A phenylalanine on a helix stands out at this site: a greasy, aromatic side chain ringed by charged and polar neighbors. It belongs to a PadR family transcriptional regulator from Mycoplasmatota, the target of a designed minibinder. Everything said here about structures and binding was computed, not measured.

Target sequence: MNTQMKKGIVELCIMKLIQHKKSSTFEILSKMKNLEVSENTIYPILRRLYSDGFLKQEKANNEVGAPRKYYDLTDRGLEQLNLLMGEWEEFTHSVNQILKGENHE
Starting binder: NEESEAASGYTVSEVRRILNRMRAQLSTIFEALSRGGLSAEELRRLLEQLARIRREAERFEGFESLIDYIEDLTAMAEELRAVAREQLRAALQ

The two are predicted to dock like this:
Amino acid sequence: MNTQMKKGIVELCIMKLIQHKKSSTFEILSKMKNLEVSENTIYPILRRLYSDGFLKQEKANNEVGAPRKYYDLTDRGLEQLNLLMGEWEEFTHSVNQILKGENHE
Amino acid sequence: NEESEAASGYTVSEVRRILNRMRAQLSTIFEALSRGGLSAEELRRLLEQLARIRREAERFEGFESLIDYIEDLTAMAEELRAVAREQLRAALQ
């Protein structure tokens, strides 16, 4: 798979994970292990998403542990995620039509 | 020997190689913490290693072309330190 295409898919996955639950980098890395995505890919994406205003960082103290830093989506981040989800759905639908060999006479 | 003195004792290439070794160490620590089940002694050793990695990475902050890489390594070390401290508290209970 093309490196640029893989980065776009990884970015979508990261934003979706964060939408579901505020997430630390450790949690994101752990959940992305099955996609063969390393920290070398994930950290630059997180940094870009943060600097572009799609993510914000929040600190949360829990009474039992040390302070943890979490990512959450901004309003702009949620808008971007919704756009990417729609684009993904259209793309995968089109790809599946081709791979299934549907005949358009 | 003016090139080594002018380069503050390191070239960008040498520093990148050092940072690559730190990244490999952090990746190994990440895998160990992800599996869990580490003893308190193992966790204390990892905490010392993480502190050392952070200090070493910070020493190279003067290398502007590597600053994003240094920041990423430092952030990873701090994240893993927080995880290791949580596991250490659990191991001591």
């Amino acid at each position: 798979m093309n490196t640029q295409m893989k980065k776009g898919i990884v970015e979508l996955c990261i934003m979706k994970l964060i939408q579901h639950k505020k997430s630390s980098t450790f949690e994101i890395l752990s959940k992305m292990k099955n996609l063969e995505v390393s920290e070398n890919t994930i950290y630059p994406i997180l940094r870009r998403l943060y600097s572009d205003g799609f993510l914000k960082q929040e600190k949360a103290n829990n009474e039992v542990g040390a302070p943890r830093k979490y990512y959450d989506l901004t309003d702009r981040g949620l808008e971007q995620l919704n756009l990417l989800m729609g684009e993904w759905e259209e793309f995968t639908h089109s790809v599946n039509q081709i791979l299934k060999g549907e005949n358009h006479e | 020997n003016e090139e080594s003195e002018a380069a503050s004792g390191y070239t960008v290439s040498e520093v990148r190689r050092i940072l690559n070794r730190m990244r490999a160490q952090l990746s190994t620590i990440f895998e160990a913490l992800s599996r869990g089940g580490l003893s308190a002694e193992e966790l204390r050793r990892l905490l010392e290693q993480l502190a050392r990695i952070r200090r070493e990475a910070e020493r190279f902050e003067g290398f502007e072309s590597l600053i994003d890489y240094i920041e990423d390594l430092t952030a990873m070390a701090e994240e893993l330190r927080a995880v290791a401290r949580e596991q250490l508290r659990a191991a001591l209970q």

The target's phenylalanine is F26. Near it lie L29, S30 and K33, then E39, N40, Y43 and R47, with R68 and K69 on a strand. In the starting model, the binder met them with two helices. On helix 2, F30 and L33 packed against F26, while E31 formed a salt bridge with K33. On helix 4, D72 paired with R47, M76 lay against L29 and Y43, and both E79 and E86 paired with R68.

Each variant below was built on the best design so far and compared with it.

### E to S at position 79, with R to A at position 89

Both binder residues sat on helix 4. E79 was busy: it hydrogen-bonded to the target's S24 and to the backbone of F26, packed on T25 and F26, and formed a salt bridge with R68. R89 only grazed V64.

Placed in the best design so far, the pair was predicted to shift binding unfavorably, by a large margin. It was not kept. The model gave no trustworthy placement, so no new contacts can be read. Serine is short and uncharged and cannot pair with R68, which may have contributed, but the two replacements were not separated.

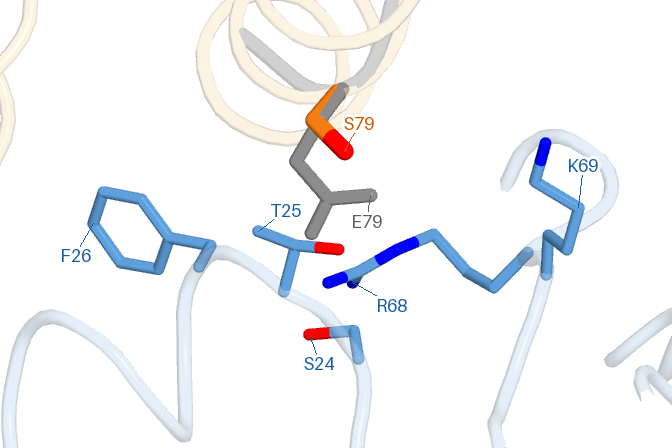
Close-up of E79S laid onto the earlier design's pose, with the old side chain in gray, the new one in orange and target residues S24, T25, F26, R68 and K69 in blue. Throughout, dashed lines are the polar contacts of just the one model drawn; a bond that most other predictions lack is treated as absent in the text.

### S to Y at position 34

S34, on helix 2 of the binder, sat at the edge of the target's F26, S30 and K33 without really engaging them.

The variant was scored, and the predicted verdict was beneficial. Y34 was carried forward. It packed on S30 and K33, and the binder's M76 now also reached E39. Tyrosine's larger, aromatic surface probably covered target area that serine left open.

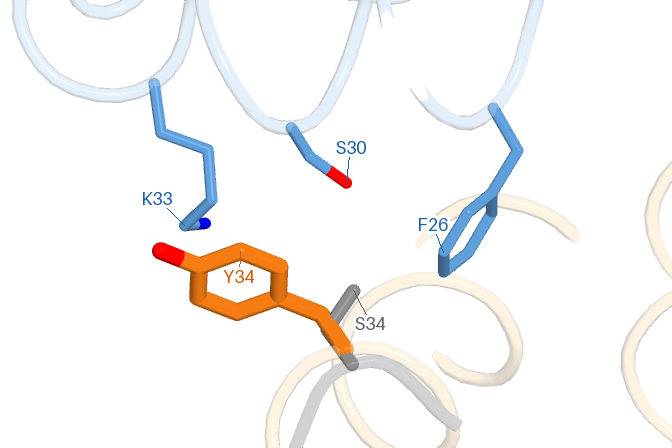
Close-up of S34Y beside target residues F26, S30 and K33.

### A to L at position 75

A75, on helix 4, made slight contact with the target's Y43.

The predicted affinity of this variant came out behind that of the best design so far, and alanine stayed. L75 packed on K69, but elsewhere E79 lost its salt bridge with R68, and A82 lost its packing on that same arginine. The bulkier leucine probably cost more through those losses than it gained at K69.

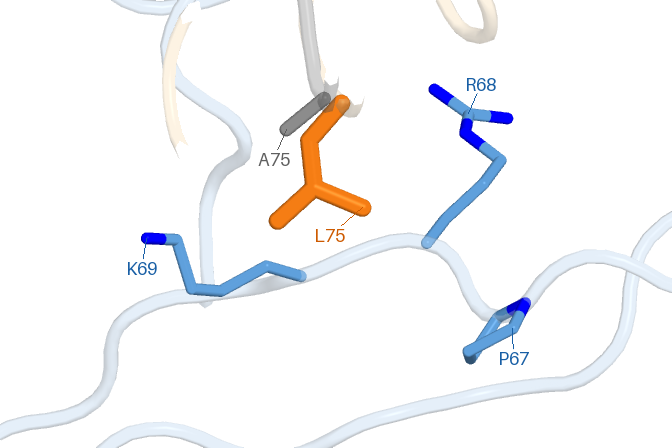
Close-up of A75L, with the old binder laid onto the new pose and target residues P67, R68 and K69 drawn.

### R to K at position 23, with E to Y at position 31

Both residues were on helix 2. R23 packed on the target's N40, and E31 held its salt bridge with K33.

With both replacements, the interface was predicted to be less stable, and neither was kept. K23 still packed on N40 and added a hydrogen bond to it. Y31 packed on K33, while M76 lost its contact with E39. Tyrosine has no negative charge to offer K33, a likely part of the cost, though the replacements were tried only together.

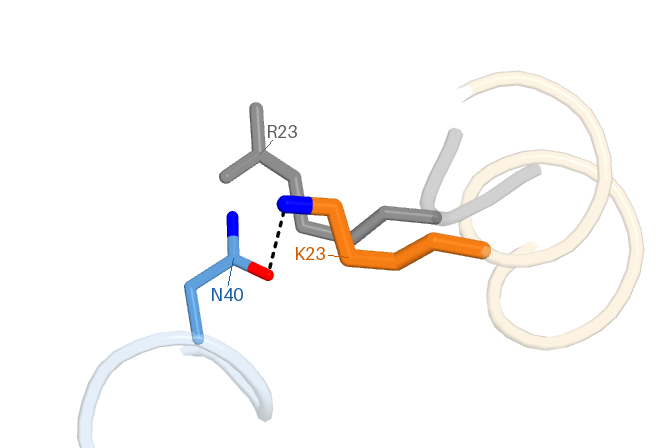
Close-up of R23K beside target residue N40.

### R to A at position 89

This replacement now stood alone. In the best design so far, R89 hydrogen-bonded to the backbone of the target's V64.

Basically, it was predicted to push binding downward, so arginine stayed. A89 made no lasting contact, and the binder's pose moved. R23 gained a salt bridge with E39 and packing on E39 and Y43, but F30 lost L29 and K33, and Y34 lost S30. Alanine's side chain cannot hydrogen-bond, so losing that anchor may have let the binder drift.

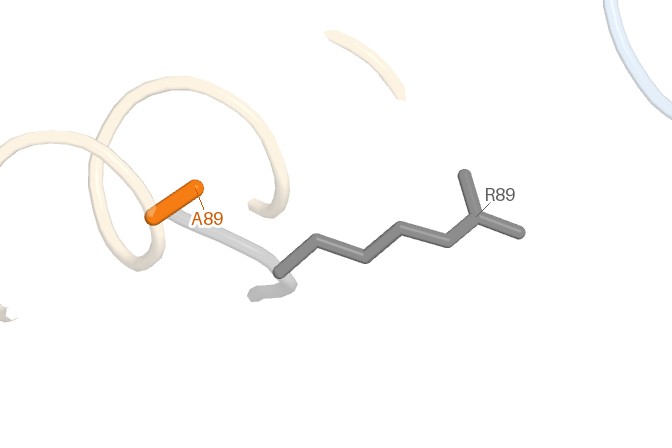
Close-up of R89A, with the old binder laid onto the new pose and no target residue close enough to be drawn.

### E to Y at position 79

E79 still had its full set of partners: S24, T25, the side chain and backbone of F26, and R68.

Tyrosine here was predicted to shift binding unfavorably, and strongly so. Glutamate stayed. Again the model offered no reliable placement to inspect. Tyrosine brings size and a polar group but no negative charge, so the missing partner for R68 is a plausible reason.

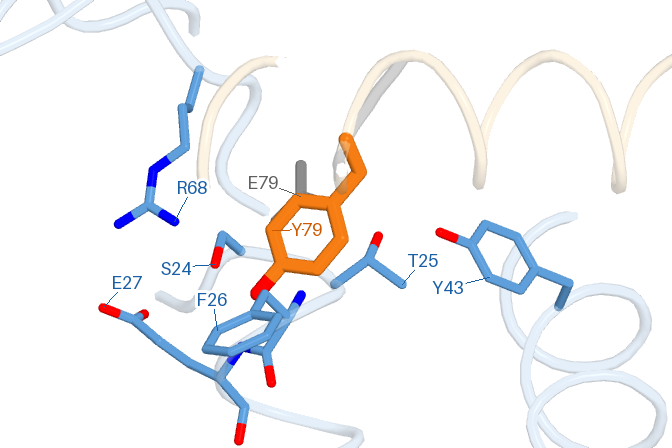
Close-up of E79Y laid onto the earlier design's pose, with target residues S24, T25, F26, E27, Y43 and R68 drawn.

### A to D at position 75, with R to Y at position 81

Both positions were on helix 4. A75 brushed the target's Y43, and R81 had no steady contact with the target.

Scored together, the replacements were predicted to be beneficial, and both were carried forward. D75 packed on Y43, Y81 still touched nothing on the target, and E86 added packing on R68. Aspartate's place at the interface makes it the likelier contributor, but this variant could not show that.

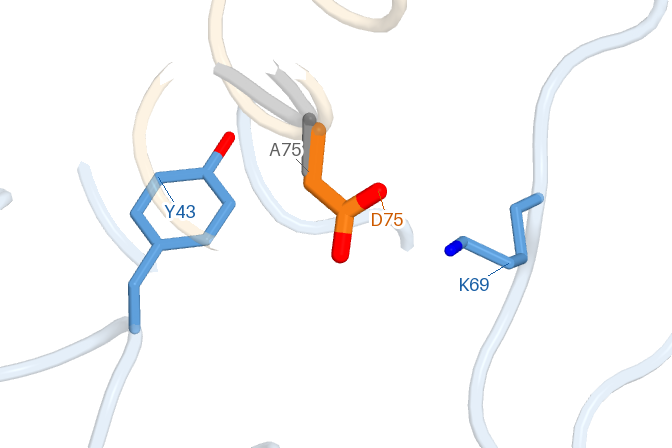
Close-up of A75D beside target residues Y43 and K69.

### Q to R at position 49, with D to A at position 75

Q49, on helix 3, had no steady contact with the target. D75 packed on Y43, and this variant returned that position to alanine while keeping Y81.

The predicted affinity came out about even with the best design so far, which was left unchanged. R49 made no steady contact, A75 still packed on Y43, and V83 gained packing on R68. The earlier gain therefore cannot be credited to aspartate with any certainty, although R49 could have masked a small loss.

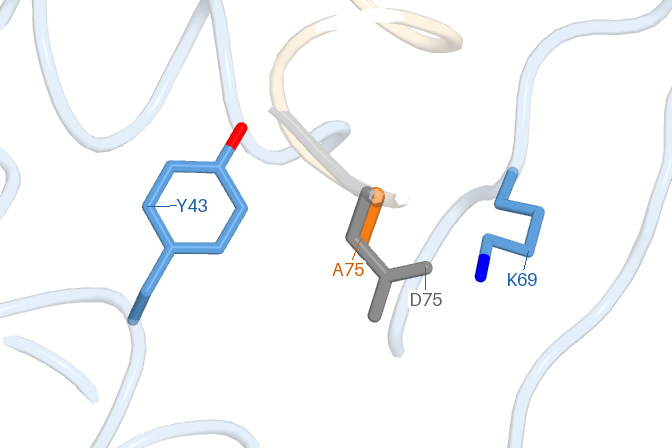
Close-up of D75A beside target residues Y43 and K69.

### F to M at position 30, with E to D at position 31

These helix 2 neighbors did different jobs. F30 packed on the target's F26, L29 and K33, and E31 paired with K33.

The interface was predicted to be far less stable with both replaced, so both originals stayed. No dependable pose emerged. Methionine is greasy but not aromatic, and aspartate is shorter than glutamate; either change could have hurt.

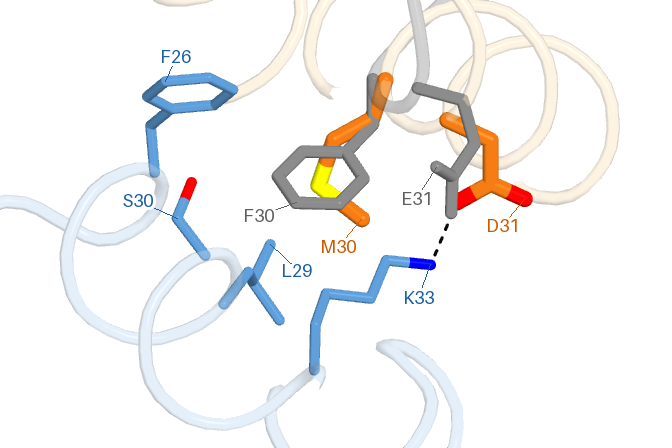
Close-up of F30M and E31D beside target residues F26, L29, S30 and K33.

### M to F at position 76

M76, on helix 4, packed on the target's E39 and Y43.

Basically, this replacement was predicted to push binding upward, by a large margin, and F76 was carried forward. It packed on L29 as well as E39 and Y43, and its backbone hydrogen-bonded to Y43. R23 also came to pack on E39, while E79 lost its packing on T25. A flat aromatic ring probably suited the greasy and aromatic surfaces of L29 and Y43 better than methionine's flexible chain.

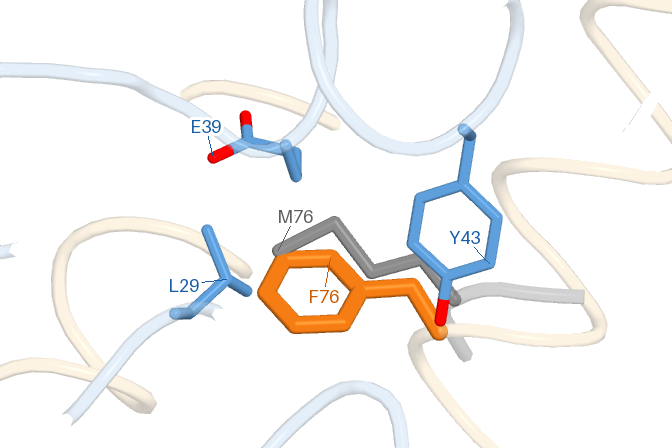
Close-up of M76F beside target residues L29, E39 and Y43.

### Y to E at position 34, with D to E at position 72

Y34 packed on the target's S30 and K33. D72, on helix 4, packed on Y43 and formed a salt bridge with R47.

The pair was predicted to shift binding unfavorably, and neither was kept. E34 gained a hydrogen bond to S30 and a salt bridge with K33. E72 kept R47 and added packing on P44; D68 and E71 also gained polar contacts with R47. But E31 lost its salt bridge with K33, and D75 lost Y43. The new acid at position 34 may simply have taken over E31's partner.

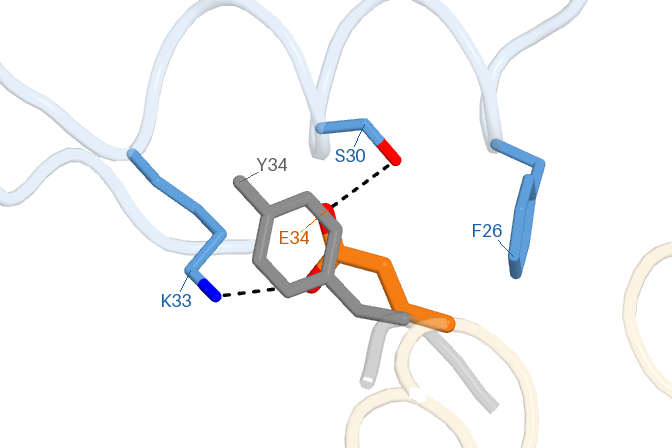
Close-up of Y34E beside target residues F26, S30 and K33.

### R to E at position 89

In the best design so far, R89 made only marginal contact with the target's V64.

The variant was scored, and the predicted verdict was inconsequential; arginine stayed. E89 packed on V64. Since a reversed charge made little difference, side-chain reach may matter more here than charge.

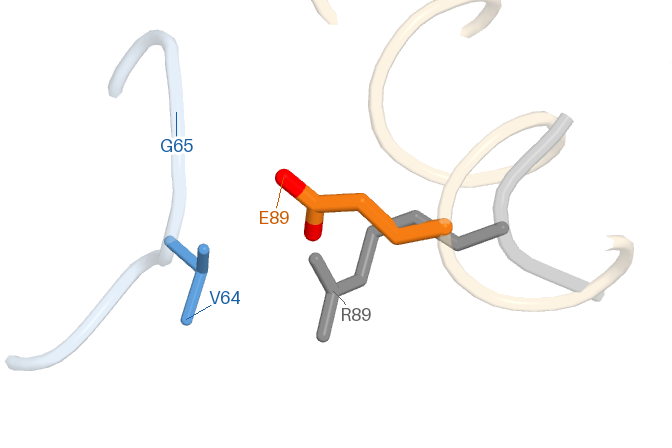
Close-up of R89E beside target residues V64 and G65.

### F to L at position 30

F30 now packed on the target's F26 and L29.

The predicted affinity came out far behind that of the best design so far, and phenylalanine stayed. L30 kept F26 but lost L29, while S27 gained a hydrogen bond to E39. Leucine is greasy but smaller and not aromatic, so it probably filled this spot less well.

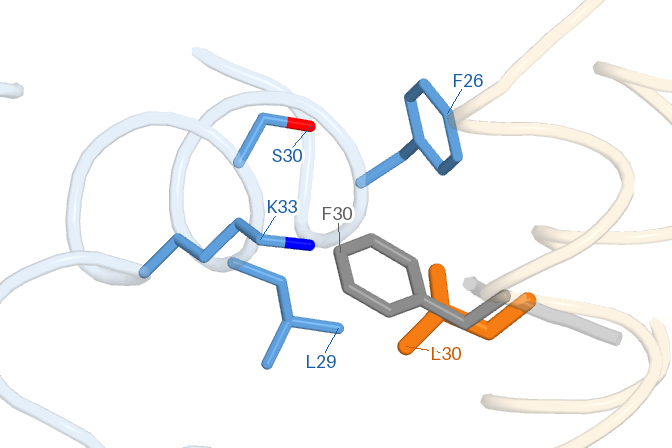
Close-up of F30L beside target residues F26, L29, S30 and K33.

### D to S at position 72, with L to V at position 80

On helix 4, D72 packed on the target's Y43 and paired with R47, while L80 packed on F26.

The interface was predicted to be far less stable, and neither replacement was kept. S72 still packed on Y43 but had only a hydrogen bond to R47. V80 lost steady contact with the target, and S27 gained a hydrogen bond to E39. A lost charge and a shortened greasy chain are both plausible causes, not separated here.

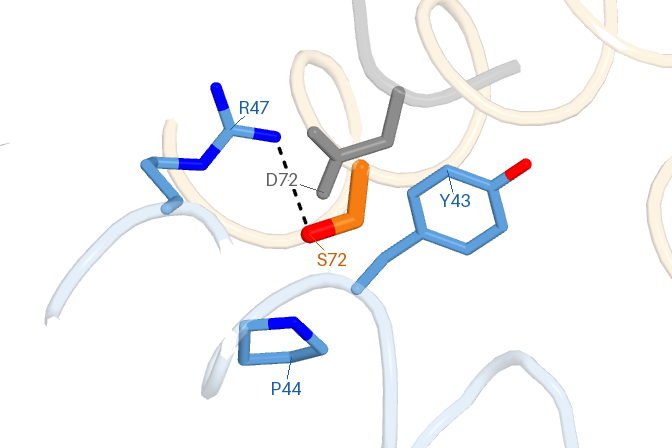
Close-up of D72S beside target residues Y43, P44 and R47.

### F to W at position 30

F30 again packed on F26 and L29.

Basically, tryptophan was predicted to push binding downward, so phenylalanine stayed. W30 kept both contacts and added K33, so the contacts do not explain the result. Tryptophan's extra bulk may have fitted poorly.

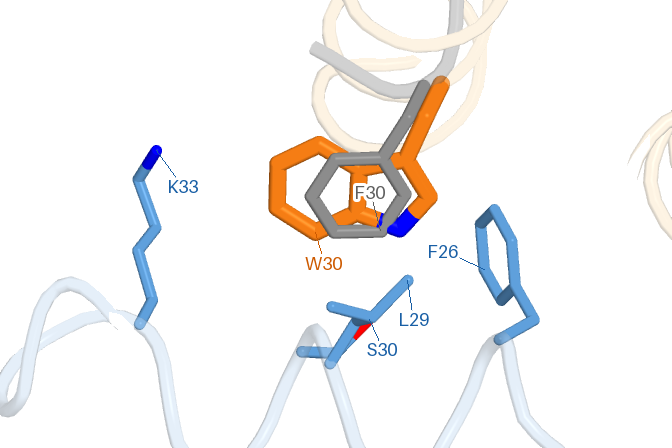
Close-up of F30W beside target residues F26, L29, S30 and K33.

### D to T at position 75, with V to I at position 83

D75 packed on the target's Y43 and formed a salt bridge with K69. V83, also on helix 4, packed on F26.

Together, the replacements were predicted to shift binding unfavorably, by a large margin, and neither was kept. T75 packed on K69 but lost Y43, and I83 stayed on F26. F76 gained T25, while L33 lost F26. Threonine cannot form a salt bridge with K69, which may be part of the reason.

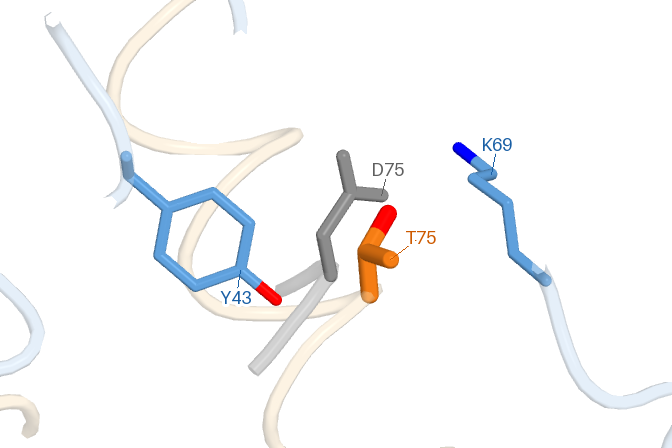
Close-up of D75T beside target residues Y43 and K69.

### The best design overall

The best design was the one that introduced F76, carrying Y34, D75 and Y81 as well. Its binding was predicted to be far better than the starting binder's.

Final binder: NEESEAASGYTVSEVRRILNRMRAQLSTIFEALYRGGLSAEELRRLLEQLARIRREAERFEGFESLIDYIEDLTDFAEELYAVAREQLRAALQ

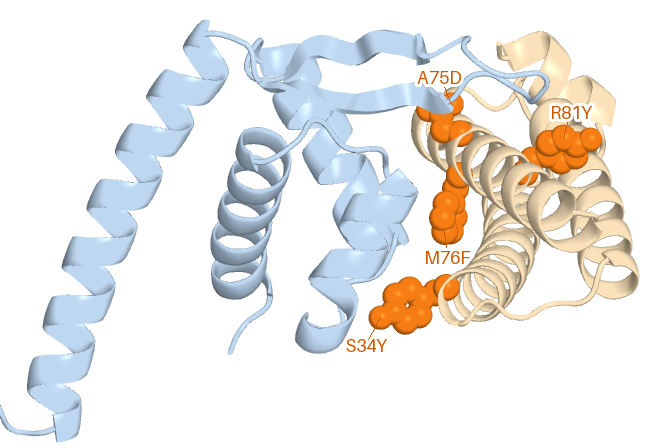
The whole final complex, with the target in pale blue, the binder in pale orange and the side chains that differ from the start as orange spheres.

### What this target wants from a binder

The predictions favor an aromatic side chain against the greasy patch around F26 and L29. At position 30, phenylalanine was preferred to both leucine and tryptophan, so size matters as well as ring character. At position 76, phenylalanine was strongly preferred to methionine. L33, L80 and V83 complete the greasy contact with F26, though none was tested alone.

Around that patch, the predictions favor acids facing the target's basic residues. E79 is the clearest case: it meets R68, and neither serine nor tyrosine served in its place, although serine was tried only alongside another change. E31 facing K33 and D72 facing R47 fit the same pattern, with less certainty because their replacements always came in pairs. Aspartate at position 75 can pair with K69, but alanine did about as well when tested beside R49; leucine was disfavored there.

At position 34, tyrosine was preferred to serine, while glutamate fared worse in a paired change. At position 89, a long side chain seems useful and alanine is best avoided. Above all, the predictions advise against trimming the aromatic core or removing the acid that meets R68.